# Designing a minibinder for a DUF6265 domain-containing protein

The target is a DUF6265 domain-containing protein from Bacteroidota.

Target sequence: MNRFNTFFTLLLIAAATVSCQTPFRHNSALETLAPIEGVWEATGNTIFYEQWKLTPDSGYVGYAYSINNGTDTMFSEKLRIAQVDDSVYYQAIVHRQNQGRRVSFALVEYNKNHWVFENPAHDYPNRITYRIDENNRLYTRVENMEGKKVIEFSFRKINQ

Starting binder sequence: MLNLTDEELKAAMDSFFEDFVEDIGEDIAERLGLDPEEYIKRQYKLYAEQREERFKFYKKALNQ

All structures and outcomes here are computed predictions, and none has been confirmed by experiment.

## The target's strands and neighboring loops

The first candidate, R54K, changes an arginine in the binder's second helix that hydrogen-bonds to the backbone of target Thr73. Predicted affinity is about level with the starting design, which remains the running best. The lysine only grazes target Met74 and Phe75, so the arginine's hydrogen bond appears dispensable.

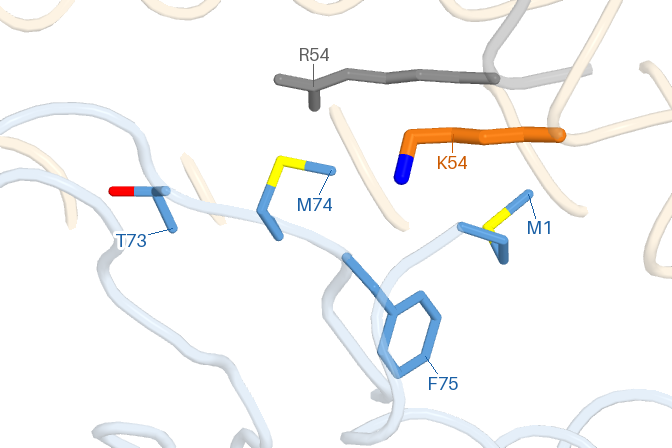
R54K near target Thr73, Met74 and Phe75, with the old side chain in gray, the new one in orange and target residues in blue. Throughout, dashed lines are the polar contacts of just the one model drawn; the text goes by what most predictions agree on, which may be fewer bonds.

D23Y replaces an aspartate in the binder's first helix. It lies against target Lys53 and Tyr63, forming a salt bridge with the lysine and a hydrogen bond with the tyrosine. The swap is expected to reduce affinity and is dropped. Binder Tyr23 retains only a backbone hydrogen bond to Lys53. A bulky, neutral ring probably cannot stand in for a short acid that serves both partners.

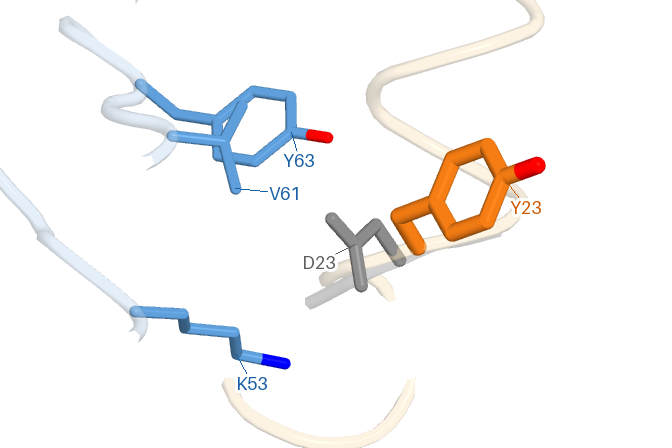
D23Y with target Lys53, Val61 and Tyr63.

F20Q removes a ring on the same helix that rests on target Tyr63, Tyr65, Thr73 and Ser76. The candidate ranks about the same and is not kept. The binder shifts its pose, with Gln20 meeting target Tyr63 and Phe75, and binder Phe17, Val21 and Ile24 also reaching Phe75. That new packing may offset the loss of the ring.

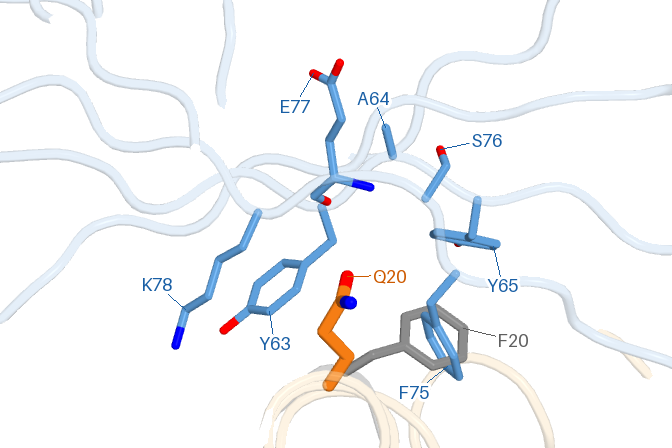
F20Q among target Tyr63, Tyr65, Phe75 and Ser76.

In the binder's N-terminal loop, L4V shortens a leucine that touches target Val94. The computed effect is neutral, so the leucine stays. The valine has no consistent contact with the target, suggesting that this bit of packing contributes little.

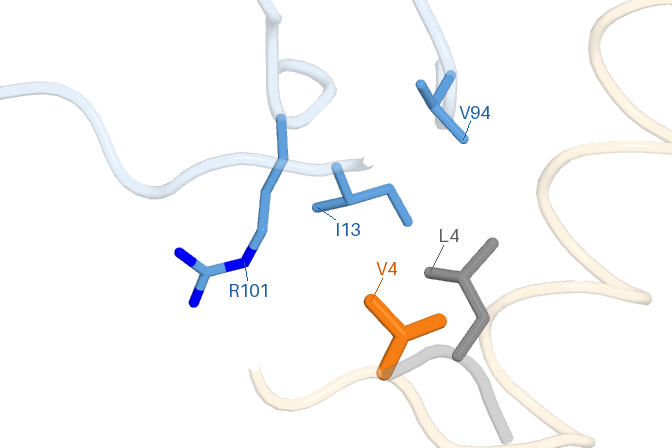
L4V near target Ile13, Val94 and Arg101.

D23P returns to the binder aspartate paired with target Lys53 and Tyr63. This candidate is less likely to bind, by the model, and is discarded. Proline still leans on Tyr63 but forms neither the salt bridge nor the hydrogen bonds. It may also strain the helix, though the loss of the acid is the simpler explanation because it fits the tyrosine swap too.

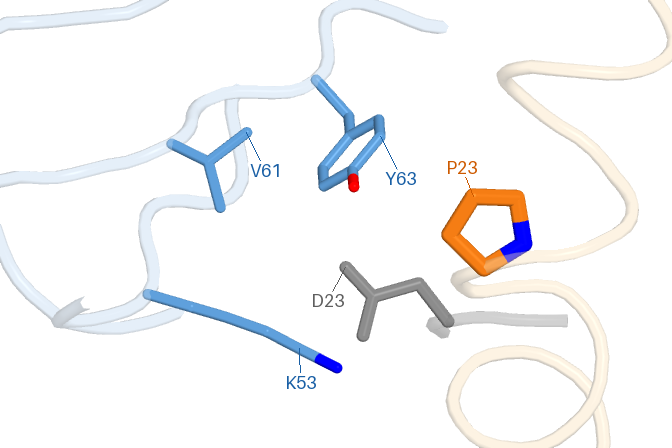
D23P beside target Lys53, Val61 and Tyr63.

## Around the target's Ile93

F16M alters a first-helix phenylalanine that sits against target Lys78, Ile93 and Val94. Predicted affinity rises, and this candidate becomes the running best. Methionine holds on to Lys78 and Ile93 and trades Val94 for Phe75, while binder Phe17 and Phe20 also settle against Phe75. A slim, flexible hydrophobic chain likely lets the helix seat better around that target ring.

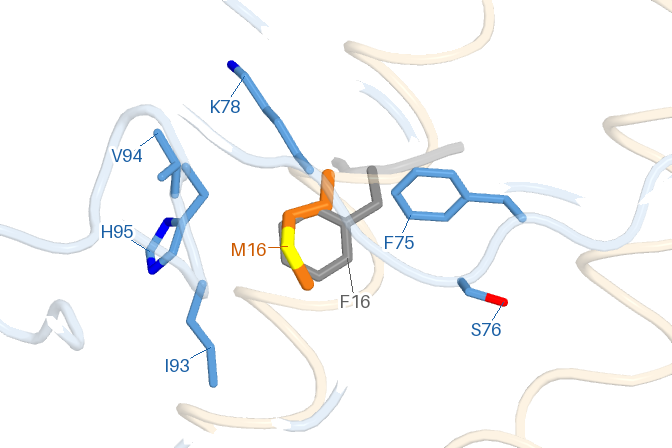
F16M with target Phe75, Lys78, Ile93 and Val94.

L4F enlarges the binder's loop leucine, which in the running best lies along target Arg101. The ranking hardly moves, and the swap is left out. The ring reaches target Ile93 as well as Arg101, yet extra packing seems to matter as little here as its removal did with valine.

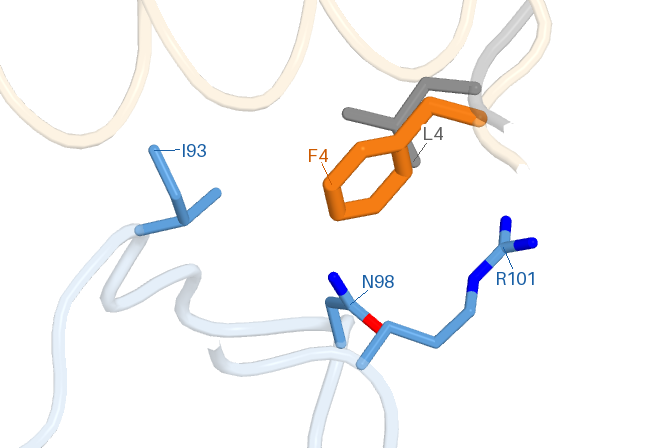
L4F next to target Ile93, Asn98 and Arg101.

M16W puts a large indole in place of the binder methionine that contacts target Phe75, Lys78 and Ile93. It is computed to be unfavorable, so Met16 stays. Tryptophan spreads over target Leu12, Glu77, Lys78, Ile93 and Val94 and hydrogen-bonds to the Ile93 backbone. However, binder positions 16, 17 and 20 all lose touch with Phe75. As with the original phenylalanine, a rigid ring here may hinder packing against Phe75, at a cost that its own contacts do not repay.

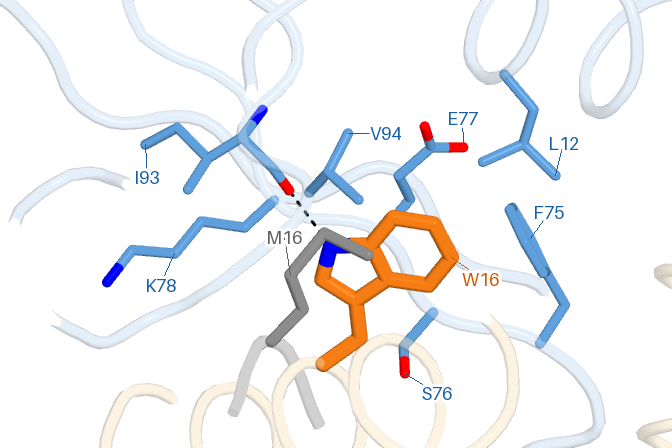
M16W among target Leu12, Phe75, Glu77, Lys78, Ile93 and Val94.

## The rim of the interface

R54V revisits the binder's second-helix arginine, now hydrogen-bonded to the backbone of target Phe75. Predicted affinity holds steady, and the running best stands. Valine gives up the bond and touches target Phe4 instead. Together with the lysine result, this suggests the position has no particular need for arginine or for positive charge.

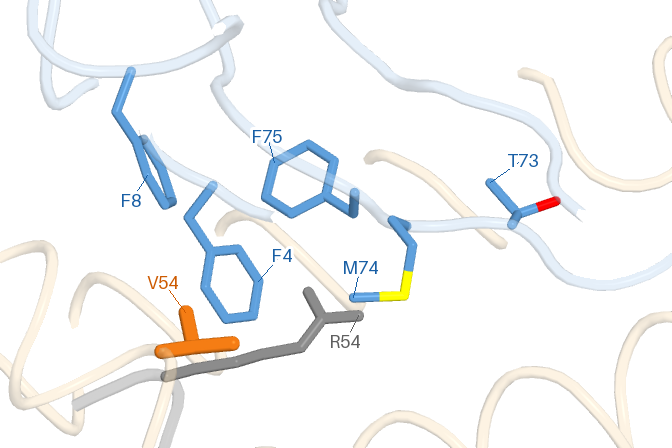
R54V near target Phe4, Met74 and Phe75.

K56E reverses the charge of a second-helix residue that has no lasting contact with the target. The candidate ranks alongside the running best and is not adopted. Glutamate finds no partner either, which probably explains why the charge makes so little difference.

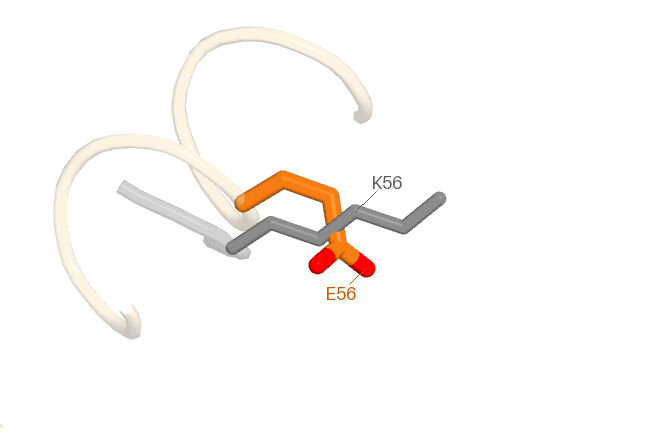
K56E, with no target residue close enough to be drawn.

E18M swaps a first-helix glutamate that makes no stable target contact in the running best. The binder is about as likely to bind as before, by the model, and keeps its glutamate. Methionine merely brushes target Arg96, apparently burying too little surface to help.

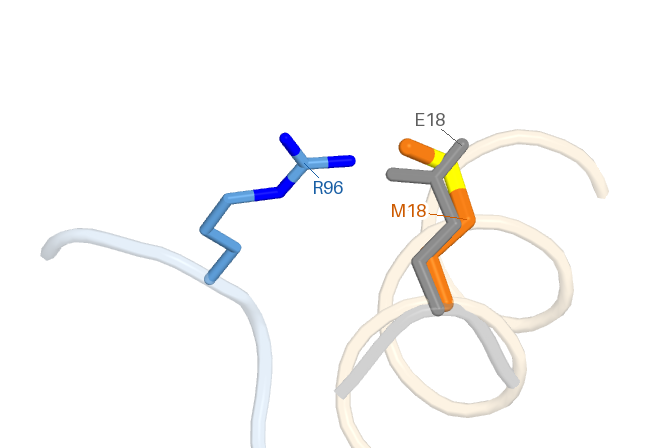
E18M beside target Arg96.

Near the binder's N-terminus, L2I reshapes a leucine lying on target Arg102 and Val103. No real change in affinity is expected, and the swap is set aside. Isoleucine moves to target Ala14, Arg101 and Arg102, so this end of the chain seems able to exchange one loose fit for another.

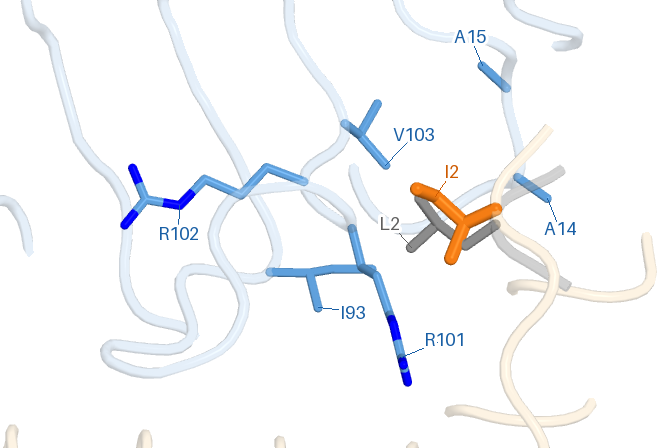
L2I with target Ala14, Arg101, Arg102 and Val103.

L32I changes the leucine at the end of the binder's first helix, which rests against target Ile67. It is computed to be neutral and is not carried forward. Isoleucine only skims target Ile67, Gly70 and Thr71, which implies that a snug fit is not critical here.

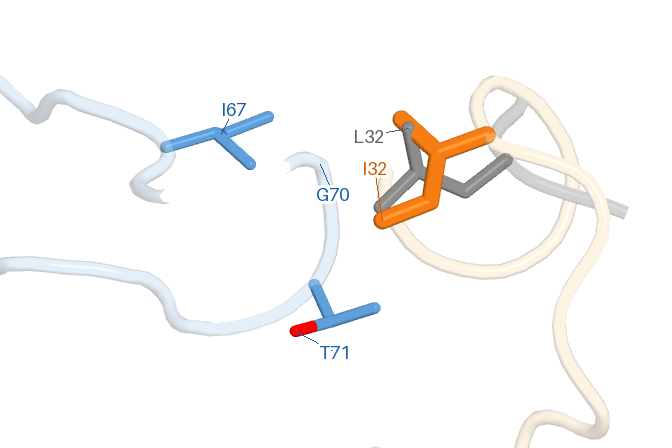
L32I near target Ile67, Gly70 and Thr71.

L34V trims a leucine in the loop between the binder's helices, in faint contact with target Thr71. The candidate ranks no differently, leaving the running best as it is. Valine touches Thr71 just as lightly, so there was probably little to gain or lose.

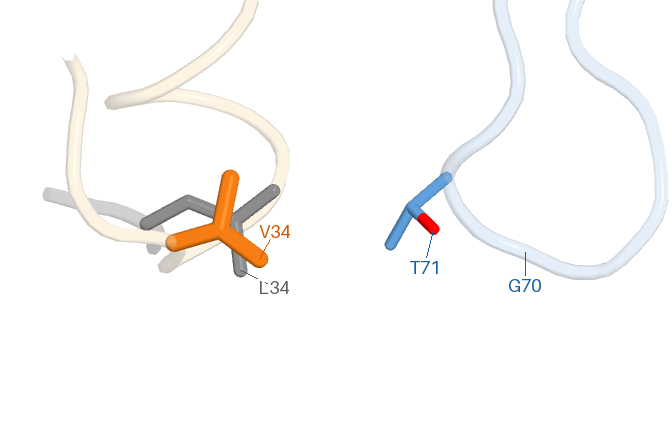
L34V beside target Gly70 and Thr71.

## The aromatic face and its flanks

F20A cuts the side chain at binder position 20 down to a methyl group. The phenylalanine it replaces contacts target Tyr63, Tyr65, Thr73 and Phe75. The swap is expected to enhance affinity, and the running best now carries F16M/F20A.

Alanine still meets Tyr63 and Phe75. Binder Met16 moves from target Lys78 and Ile93 to Ser76 and Glu77, while staying on Phe75. The target already supplies aromatic bulk here, so a small nonpolar residue plausibly lets the helix nestle against it. Glutamine also did without the ring but brought no gain, perhaps because it is longer and polar, although it was tried before Met16 was present.

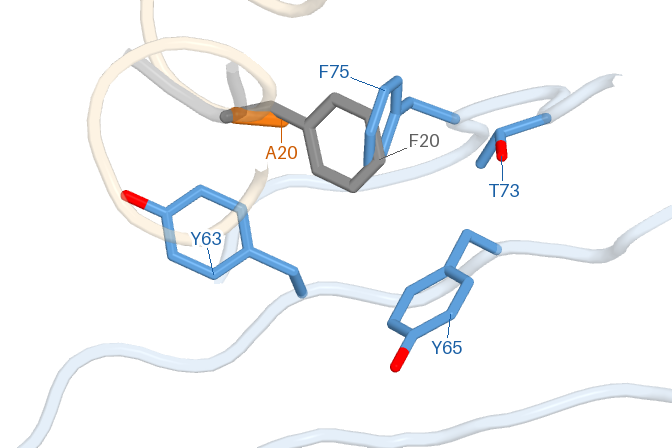
F20A facing target Tyr63, Tyr65, Thr73 and Phe75.

L46N introduces a polar amide where a leucine in the binder's second helix lies against target Asp72. Predicted affinity falls, and the leucine is retained. Asparagine scarcely reaches Asp72 and forms no hydrogen bond with it. Even beside a charged residue, nonpolar packing appears to be useful, and asparagine's weaker helix preference may add to the cost.

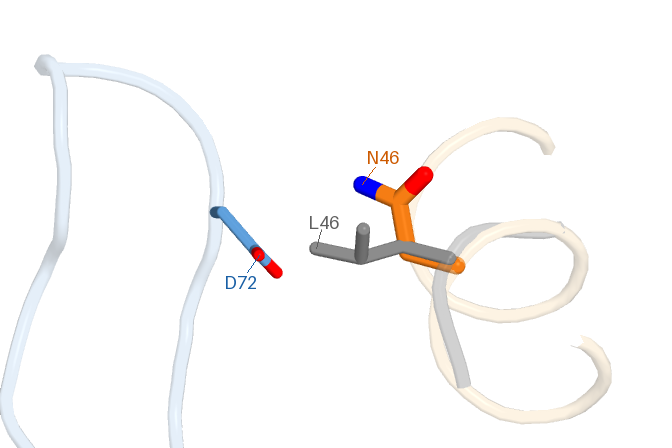
L46N next to target Asp72.

E53Y replaces a second-helix glutamate that forms a salt bridge with target Arg3 and touches target Phe4. The candidate ranks about level with the running best and is passed over. Tyrosine makes no persistent target contact, suggesting that this salt bridge to the target's N-terminal loop adds little.

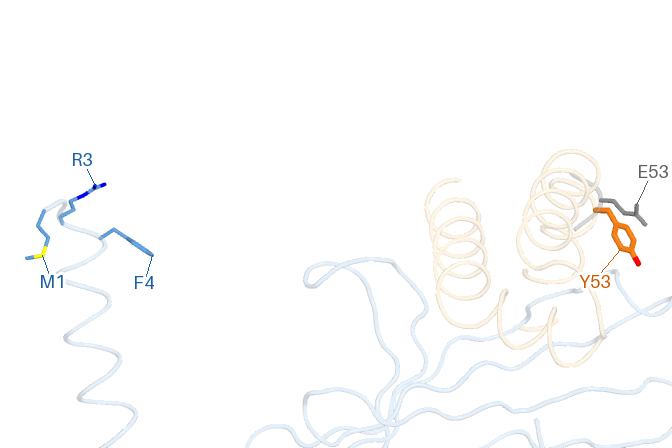
E53Y near target Met1, Arg3 and Phe4.

R31I exchanges an arginine late in the binder's first helix, hydrogen-bonded to target Tyr65, for a branched hydrophobic residue. The candidate is less likely to bind, by the model, so Arg31 stays. Isoleucine contacts target Val39 and Tyr49 but cannot make the hydrogen bond, and binder Ile24 loses its packing against target Phe75. Those losses probably outweigh both the new packing and the polar contacts gained elsewhere, such as binder Asp27 with target Gln51.

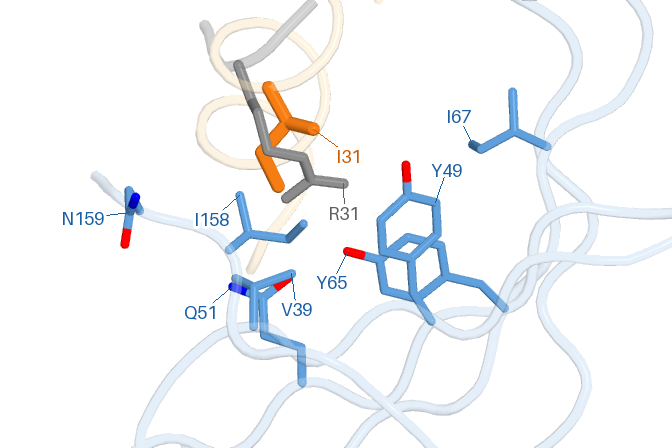
R31I among target Val39, Tyr49, Gln51 and Tyr65.

## The whole interface

The best design overall is F16M/F20A. It ranks far higher than the starting design, and its interface is predicted with confidence.

Final binder sequence: MLNLTDEELKAAMDSMFEDAVEDIGEDIAERLGLDPEEYIKRQYKLYAEQREERFKFYKKALNQ

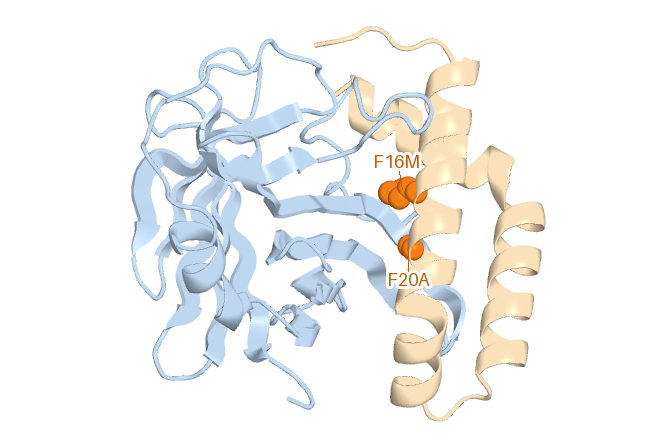
The final complex, with the target in pale blue, the binder in pale orange and the side chains changed from the start as orange spheres.

The predictions favor a binder whose first helix fits closely against target Tyr63, Tyr65 and Phe75. That means a flexible hydrophobic methionine at binder position 16 and a small alanine at 20, with Phe17, Ile24 and Ile28 completing the packing around the target's Phe75. Large rings at 16 and 20 are best avoided, even when they touch more of the target.

Around this core, the predictions favor an acid at binder position 23 for target Lys53 and Tyr63, a long hydrogen-bond donor such as arginine at 31 for Tyr65, and a nonpolar leucine at 46 against Asp72. Tyrosine or proline at 23, isoleucine at 31 and asparagine at 46 all lower predicted affinity. Binder Asp19 also pairs with target Lys78 and Arg96, and binder Tyr39, Arg42 and Gln43 make polar contacts along target Thr71 to Thr73, but no swap tests their importance.

Binder positions 2, 4, 18, 32, 34, 53, 54 and 56 tolerate the swaps tried without a computed gain. For this target, the predictions reward a close fit on the aromatic face, with the polar contacts to Lys53, Tyr63 and Tyr65 kept intact.